# Reading an antibody interface on an AsnC family regulator

The surface this antibody covers is a patchwork of helix faces, loops and a little strand, with hydrophobic side chains lying close to charged ones. It belongs to an AsnC family transcriptional regulator from Chloroflexota, possibly a single domain of that protein. All structures and outcomes here are model predictions, untested by experiment.

Target sequence: MERPMTVRAYQLVDTAPGSEISILETKLSAIKGTRMVDAVTGPHDIICLVEVGELADLAAYQNAVHNVKGVTRTMTCVVLQG

Starting antibody Fv: VH: EVQLVESGGGLVKPGGSLKLSCTASGFTFSNHGMSWVRQTPEKRLEWVAFISSNGSQKYYPDTVKGRFTISRDNAENTLYLQMSSLKSEDTAIYYCARERAFTLDYWGLGTTLTVSS VL: DIQMTQSPSSLSASLGGRVTITCKASQDVIGLLAWYQHKPGKGPRLLIHYGSTLHPGIPSRFSGSGSGRDYSFSISNLEPEDVATYYCLQNLKGASFGAGTKLELK

In silico complex, binder last:
């Protein structure tokens, strides 16, 4: 049986100067749909792997991330299903 | 029309087990996370289990963790709650609810579990 | 688990009046806060989601506000159909409800 279709995405997160990254990782991990949270090098500070049932859930997820204190910018990269 | 129909409630003695079912129709069941929520005799609402759309994520409050198991059969559009080691405080009306965008937007009418000596 | 402290537990108000109910979360729920109306024999009805967003089909006399840990819900121009019990819900990873507020008309 094939797995039910889901929407997977990478949520790229920029944080405010002086933010405690481990606290942000904990808060982001507490949002339904978060599968993994990693602090990373490069142009962004945190990447979340997200899996939800439909696009409406992904839009709501993005809004929840914006409400996390210390989050300044986000970018959502939806996984292409090939 | 979205419909959620719970069944399987009844009278059980403390320490017993019971399995609830919820049949879904009117929407693509496999696109939605689902929850069980109960209303106690004191009219409190208590969330008791969540399962993600594909079943890969399951969450429980500490009050039922280890005693209740949520599961789903997406081919049959059915949600389940297996309850064991039942206690008198588990007496409640159990609702099945659809998750959408961090809300519980549709609920069934409930099925009643009574745990009594 | 996140605890929701809802107050008051009950209230009585006149037709056409205004009431306010509050919920305080034990930790920041980042706006993932909803308000429900519950009447006997029915499943709960979603009124407000994301703290302040009115659910489609719900009259604008219902409103919500708040952020972080502190949220408020108000009903203005009270009507007889508003007699019900109202609950807040936080819905991060695990969900939890406030204890409920029973609304009666004088």
């Amino acid at each position: 049986m094939e797995r039910p279709m889901t929407v997977r995405a990478y949520q790229l997160v920029d944080t405010a100067p002086g933010s405690e990254i481990s606290i942000l990782e904990t808060k982001l991990s507490a949002i339904k749909g978060t599968r993994m949270v990693d602090a990373v090098t490069g142009p962004h500070d945190i990447i979340c792997l997200v899996e939800v049932g439909e696009l409406a859930d992904l839009a709501a997820y993005q809004n929840a991330v914006h409400n996390v204190k210390g989050v300044t910018r986000t970018m959502t990269c939806v996984v292409l299903q090939g | 029309e979205v419909q959620l129909v719970e069944s399987g409630g009844g009278l059980v003695k403390p320490g017993g087990s019971l399995k609830l079912s919820c049949t879904a129709s009117g929407f693509t069941f496999s696109n939605h996370g689902m929850s069980w929520v109960r209303q106690t005799p004191e009219k409190r609402l208590e969330w008791v289990a969540f399962i993600s759309s594909n079943g890969s994520q399951k969450y429980y409050p500490d009050t039922v963790k280890g005693r209740f198991t949520i599961s789903r059969d997406n081919a049959e559009n059915t949600l389940y709650l297996q309850m064991s080691s039942l206690k008198s405080e588990d007496t409640a009306i159990y609702y099945c609810a659809r998750e959408r965008a961090f809300t519980l937007d549709y609920w069934g009418l409930g099925t009643t579990l009574t745990v009594s000596s | 688990d996140i605890q929701m402290t809802q107050s008051p537990s009950s209230l009585s108000a006149s037709l056409g009046g205004r009431v306010t109910i509050t919920c305080k979360a034990s930790q920041d729920v980042i706006g993932l806060l909803a308000w429900y109306q519950h009447k006997p024999g029915k499943g709960p009805r979603l009124l407000i989601h994301y703290g302040s967003t009115l659910h489609p089909g719900i009259p604008s006399r219902f409103s919500g506000s708040g952020s972080g840990r502190d949220y408020s819900f108000s009903i203005s121009n009270l009507e007889p159909e508003d007699v019900a019990t109202y609950y807040c819900l936080q819905n991060l990873k695990g969900a939890s409800f406030g204890a409920g507020t029973k609304l009666e008309l004088k």

Numbering runs sequentially along each chain rather than following an antibody scheme. Antibody residues are marked heavy or light, and all others belong to the target. Each step is compared with the working design, the best one so far.

## Step 1: heavy N54E and Y59R

Q: What happens when heavy N54E and Y59R bring charges into CDR-H2?

A: The pair is predicted to diminish binding sharply, leaving no reliable pose. Heavy Asn54 rests on the target's Thr6 and hydrogen-bonds to Glu51, so a glutamate there may be repelled. Heavy Tyr59 has no steady contact, but its replacement could also contribute. The starting design stays.

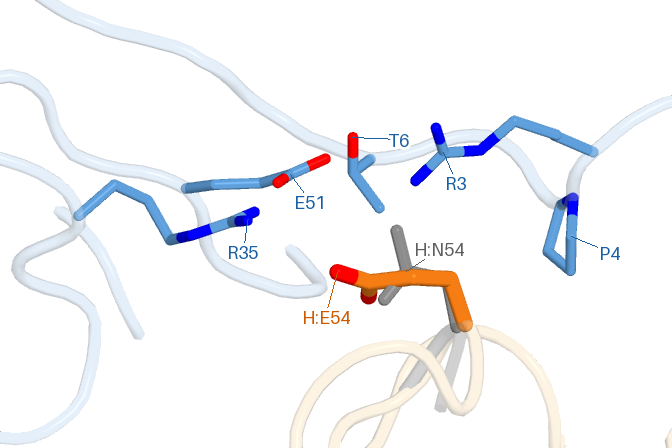
Heavy N54E near target Thr6, Arg35 and Glu51, with the old side chain gray, the new one orange and the target's residues blue. The close-ups each come from a single predicted structure, whose polar contacts are dashed; the text counts only contacts that most of the models share.

## Step 2: light N91Y and L92M

Q: How does CDR-L3 respond to light N91Y and L92M?

A: Predicted binding diminishes greatly, and both are dropped. Light Asn91 hydrogen-bonds to the target's Lys32, while light Leu92 lies against Ala30. The variant has no dependable pose, perhaps because a bulky ring cannot meet the lysine as the small amide does.

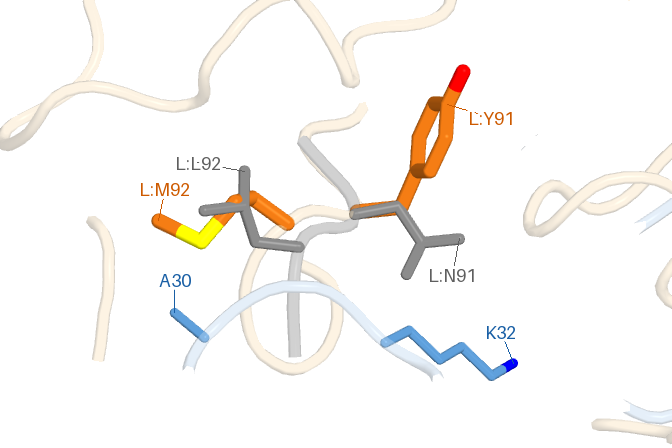
Light N91Y and L92M beside target Ala30 and Lys32.

## Step 3: heavy S53Y and light N91G

Q: What about enlarging one residue and shrinking another, with heavy S53Y and light N91G?

A: This is predicted to diminish binding severely, so neither is kept. The model cannot place the antibody with confidence. Heavy Ser53 only grazes the target's Thr6 and Gly53, where tyrosine may not fit. Glycine at light 91 has no side chain to bond with Lys32, another plausible cost.

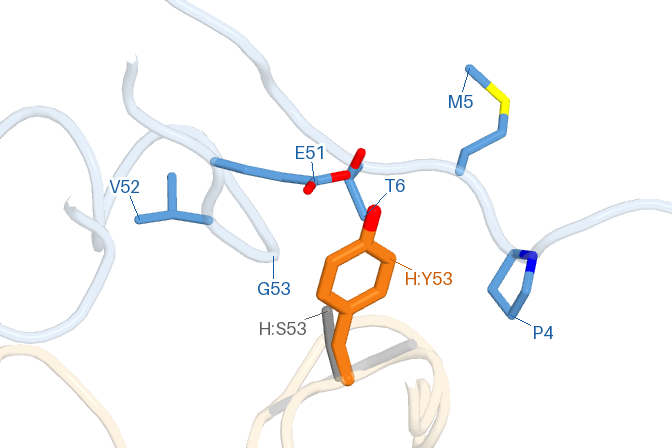
Heavy S53Y near target Met5, Thr6, Glu51 and Gly53.

## Step 4: heavy Y59S and light G31D

Q: Where do heavy Y59S and light G31D take the design?

A: Toward greatly diminished predicted binding, and they are discarded. Heavy Tyr59 has no steady partner and light Gly31, in CDR-L1, merely brushes the target's Asn67, yet the pose becomes uncertain. The contacts do not explain this.

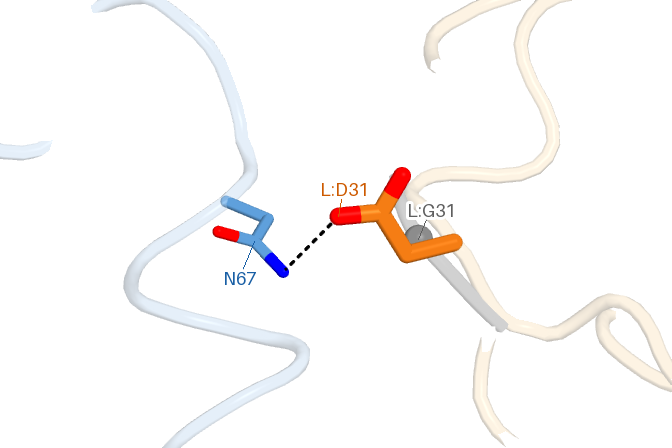
Light G31D next to target Asn67.

## Step 5: heavy F102R and light G31T

Q: What follows from heavy F102R in CDR-H3, together with light G31T?

A: Binding is predicted to diminish steeply, and the working design stands. Heavy Phe102 nestles among the target's Ile31, Lys32, Ala60 and Tyr61. Arginine would put a positive charge into that largely hydrophobic site, beside a lysine. That may be why no convincing pose emerges, though light Gly31 changes too.

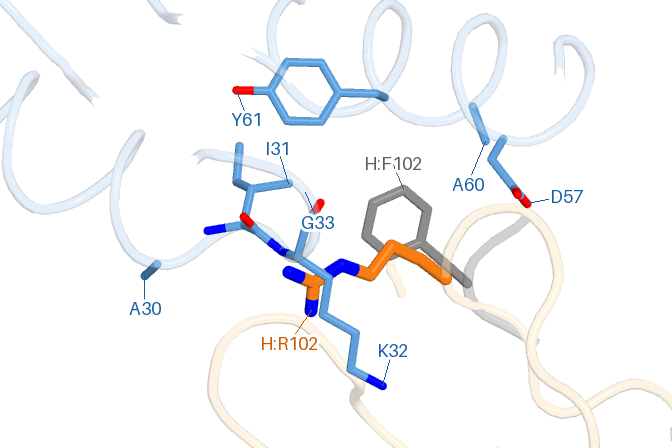
Heavy F102R among target Ile31, Lys32, Ala60 and Tyr61.

## Step 6: light G31Y and K93H

Q: How do two new rings, light G31Y and K93H, fare?

A: They are predicted to diminish binding heavily and are set aside. Light Lys93 lies along the target's Ser29, Ala30 and Lys32, hydrogen-bonding to the backbone of Ser29 and, through its own backbone, to that of Ala30. A shorter, stiffer histidine may not reproduce this, or tyrosine may crowd light 31. No trustworthy pose remains to tell us.

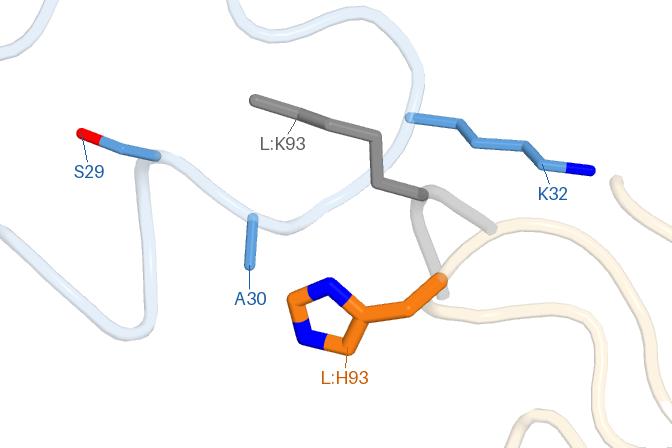
Light K93H by target Ser29, Ala30 and Lys32.

## Step 7: heavy N31T and light I30L

Q: What comes of heavy N31T in CDR-H1 and light I30L in CDR-L1?

A: Together they are predicted to boost binding, and both enter the working design. Light Leu30, like the isoleucine, packs against the target's Ile31, Ala64 and Val68 as well as Asn67, to which its backbone hydrogen-bonds. Heavy Thr31 stays at the fringe, near Gly53, Glu54 and Asp57.

Nearby, light Leu92 gains a backbone-to-backbone hydrogen bond with Lys32, while light Lys93 loses its own with Ala30. Leucine's different branching may let the light chain settle better, but neither substitution is tested alone.

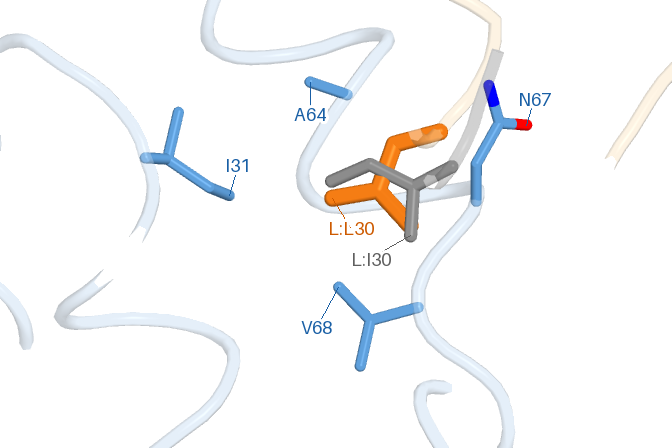
Light I30L against target Ile31, Ala64, Asn67 and Val68.

## Step 8: heavy S53R and R100P

Q: Suppose one arginine arrives and another leaves, through heavy S53R and R100P?

A: The exchange is predicted to diminish binding drastically and is not retained. Heavy Arg100 forms a salt bridge with the target's Glu54. Proline cannot, and it also constrains the CDR-H3 backbone. Arginine may be too large for heavy 53, as tyrosine may have been. Either could account for the unresolved pose.

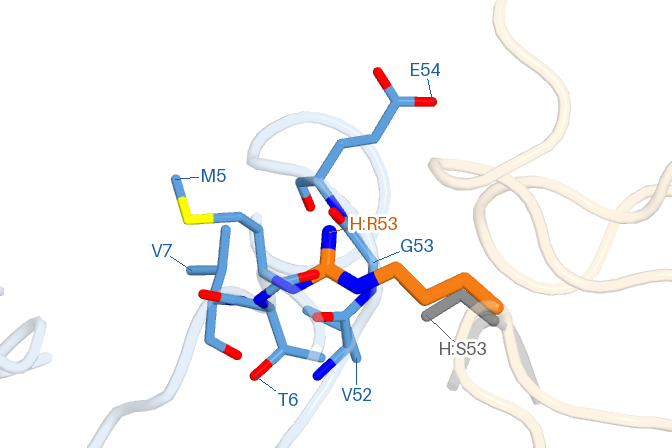
Heavy S53R near target Thr6, Gly53 and Glu54.

## Step 9: heavy R100Q and light L30Y

Q: What is the effect of heavy R100Q with light L30Y?

A: Predicted binding is much diminished, so the working design holds. Glutamine at heavy 100 is polar but lacks the charge to pair with the target's Glu54. Tyrosine may overfill the site that light Leu30 occupies between Ile31, Ala64 and Val68. Without a credible pose, these remain inferences.

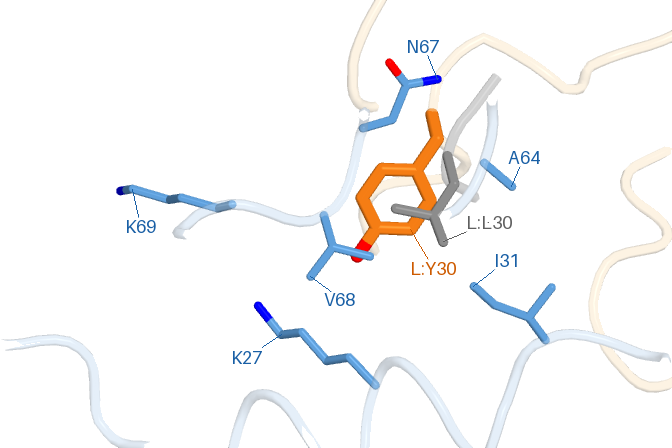
Light L30Y with target Ile31, Ala64, Asn67 and Val68.

## Step 10: heavy H32L and light G31R

Q: And heavy H32L, paired with light G31R?

A: These are predicted to diminish binding markedly, and neither survives. In the working design, heavy His32 hydrogen-bonds to the target's Glu54, which leucine's side chain cannot do. The pose also becomes doubtful, as with every replacement of light Gly31 so far. That spot may need glycine's smallness or flexibility, although a second substitution always accompanies the change.

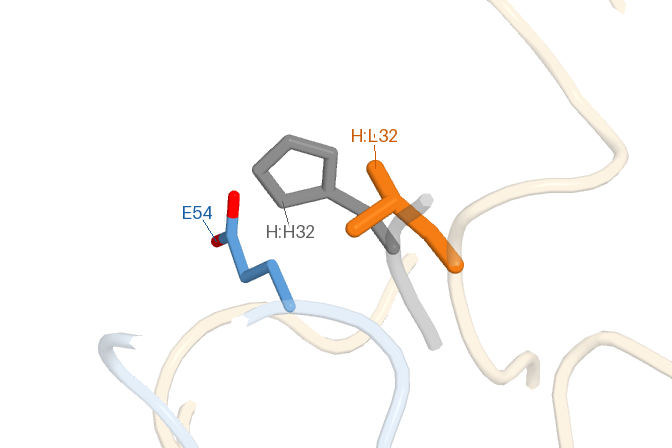
Heavy H32L beside target Glu54.

## Step 11: heavy A101F and light K93S

Q: What do heavy A101F and light K93S do?

A: The model predicts sharply diminished binding, and both are left behind. Heavy Ala101 sits against the target's Ala56, its backbone hydrogen-bonding to Asp57. Such a close approach to the helix probably leaves little room for phenylalanine. Serine may also give up the packing of light Lys93 on Ala30. No settled pose is found.

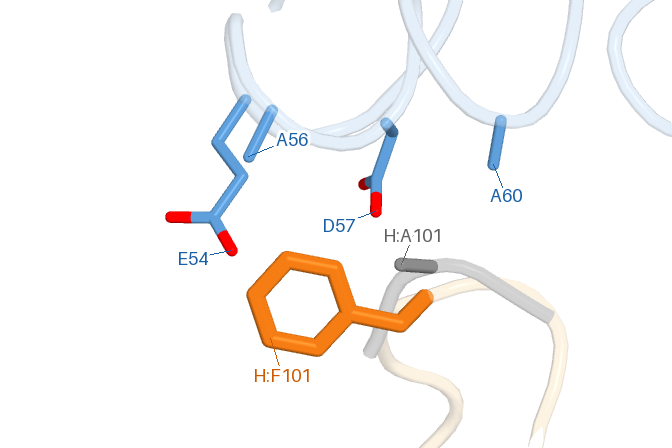
Heavy A101F near target Glu54, Ala56, Asp57 and Ala60.

## Step 12: heavy S56R and light G94N

Q: How does the design take heavy S56R in CDR-H2 and light G94N in CDR-L3?

A: This pair is predicted to boost binding and is carried forward. By now heavy Ser56 only skims the target's Arg35 and Glu51. The longer arginine forms a salt bridge with Glu51, apparently worth the cost of approaching the like-charged Arg35. Light 94 has no steady contact before or after, so the bridge is the likelier explanation, though an effect on loop shape is possible.

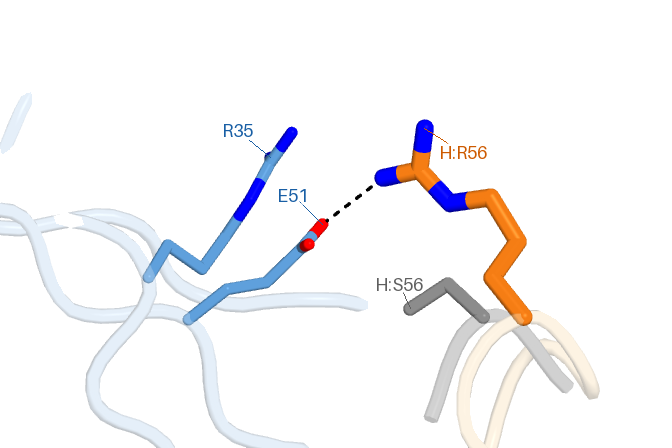
Heavy S56R with target Arg35 and Glu51.

## Step 13: heavy T31N and F50W

Q: What if heavy T31N restores the original residue while heavy F50W enlarges a ring?

A: Predicted binding is essentially unchanged, and the working design is kept. Heavy Trp50 packs against the target's Lys32 as phenylalanine does. Heavy Asn31 remains peripheral, and heavy His32 loses its hydrogen bond to Glu54. Unless opposing effects cancel, neither that bond nor threonine at heavy 31 seems essential.

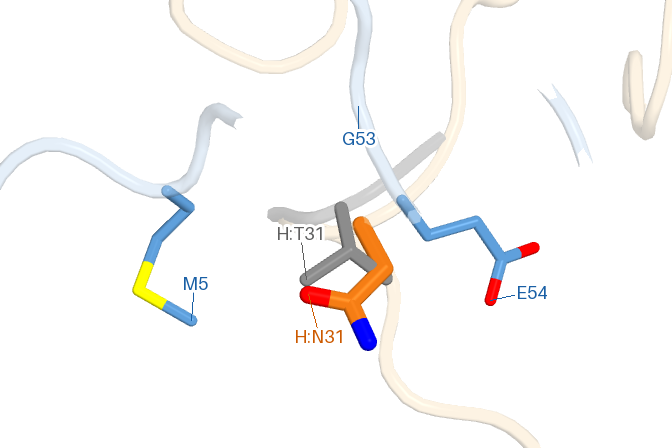
Heavy T31N near target Met5, Gly53 and Glu54.

## Step 14: heavy F50Y and N54A

Q: What results from heavy F50Y and N54A?

A: Binding is predicted to stay about level, so they are not adopted. Heavy Tyr50 preserves the aromatic packing on the target's Lys32. Heavy Asn54, which now only rests on Thr6, becomes an alanine that scarcely reaches it. That contact looks dispensable, suggesting that any harm at this position in step 1 comes from what glutamate adds.

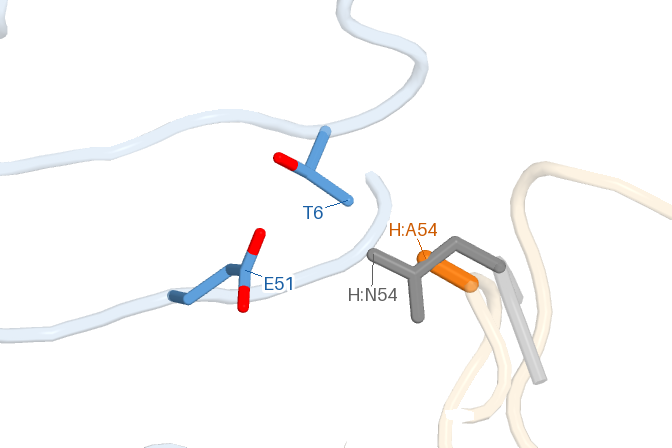
Heavy N54A near target Thr6 and Glu51.

## Step 15: light L30T and L92F

Q: What happens when two leucines change, through light L30T and L92F?

A: A large loss of binding is predicted, and the leucines stay. Threonine at light 30 offers less hydrophobic surface to the target's Ile31, Ala64 and Val68. Light Leu92 fits against Ala30 and Ile31, and a ring could disturb its backbone bond to Lys32. The pose is too uncertain to distinguish these ideas.

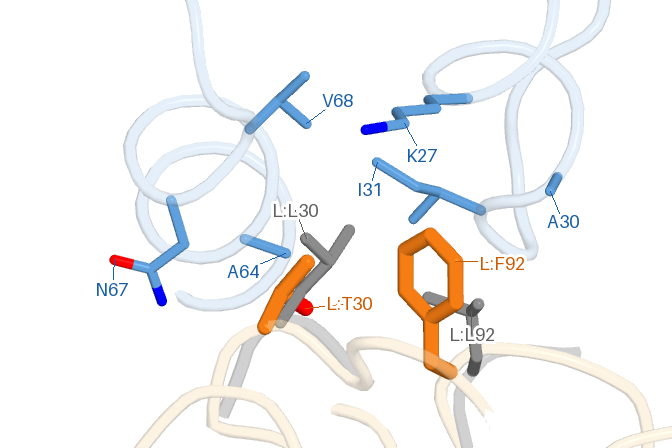
Light L30T and L92F around target Ala30, Ile31, Ala64 and Val68.

## Step 16: light L30N and Y50W

Q: How do light L30N and, in CDR-L2, light Y50W compare?

A: They are predicted to diminish binding greatly and are dropped. Here a pose survives. Light Asn30 keeps the backbone bond to the target's Asn67 and touches Ala64, but no longer packs on Ile31, Asn67 or Val68. Light Trp50 rests on Ala60 as tyrosine does. Lost hydrophobic packing at light 30 is the most visible explanation, though the tryptophan may contribute.

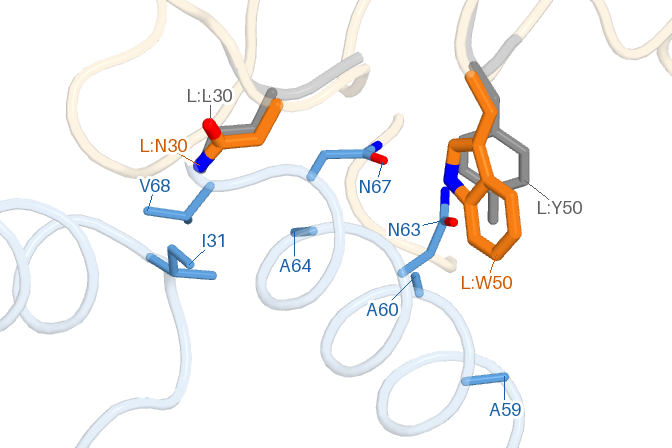
Light L30N and Y50W near target Ile31, Ala60, Ala64, Asn67 and Val68.

## Step 17: heavy R100G and light L32M

Q: What is the verdict on heavy R100G with light L32M?

A: Binding is predicted to diminish severely, and neither is taken up. Glycine, like proline and glutamine, cannot form the salt bridge from heavy 100 to the target's Glu54, and again no firm pose appears. Flexible methionine may also cover Ala64 less snugly than light Leu32.

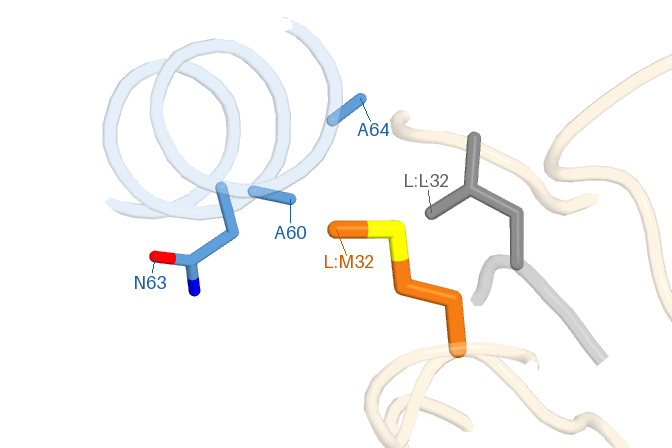
Light L32M beside target Ala60, Asn63 and Ala64.

## Step 18: heavy F50T and A101V

Q: What do the branched side chains of heavy F50T and A101V bring?

A: They bring much diminished predicted binding, so the working design remains. Threonine removes the ring that all tolerated residues at heavy 50 lay against the target's Lys32. Valine, like phenylalanine, may crowd heavy 101 and strain its backbone bond to Asp57. The model offers no secure pose.

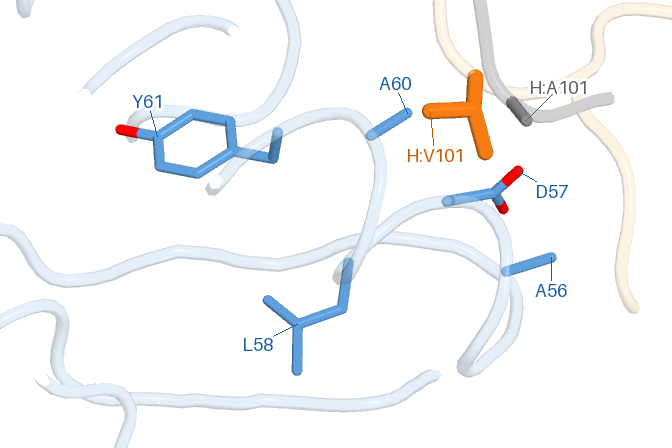
Heavy A101V near target Ala56, Asp57 and Ala60.

## The resulting design

The best design comes from step 12 and carries heavy N31T and S56R with light I30L and G94N. It is predicted to bind far better than the start, with a confidently modelled interface.

Its sequences: VH: EVQLVESGGGLVKPGGSLKLSCTASGFTFSTHGMSWVRQTPEKRLEWVAFISSNGRQKYYPDTVKGRFTISRDNAENTLYLQMSSLKSEDTAIYYCARERAFTLDYWGLGTTLTVSS VL: DIQMTQSPSSLSASLGGRVTITCKASQDVLGLLAWYQHKPGKGPRLLIHYGSTLHPGIPSRFSGSGSGRDYSFSISNLEPEDVATYYCLQNLKNASFGAGTKLELK

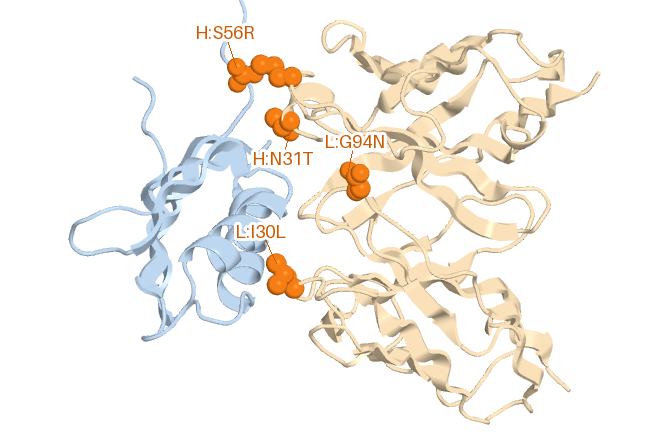
The whole final complex, with the target pale blue, the antibody pale orange and the side chains that differ from the start as orange spheres.

## What this target wants

Because substitutions come in pairs, lessons about single positions are inferences. The predictions favor a hydrophobic center, with heavy Phe102 among the target's Ile31, Lys32, Ala60 and Tyr61, and a leucine at light 30 against Ile31, Ala64 and Val68. Light Leu32 and Leu92 extend that packing.

Around the target's Lys32, they favor an aromatic ring at heavy 50, a salt bridge from heavy Glu99 and a hydrogen bond from light Asn91. The acidic Glu54 and Glu51 suit arginines at heavy 100 and 56.

They favor keeping heavy Ala101, heavy Ser53 and light Gly31 small, while heavy 31 and 54 allow some latitude. What they argue against is charge in the hydrophobic center, a polar or oversized residue at light 30, an acid facing Glu51, and loss of the positive partner for Glu54.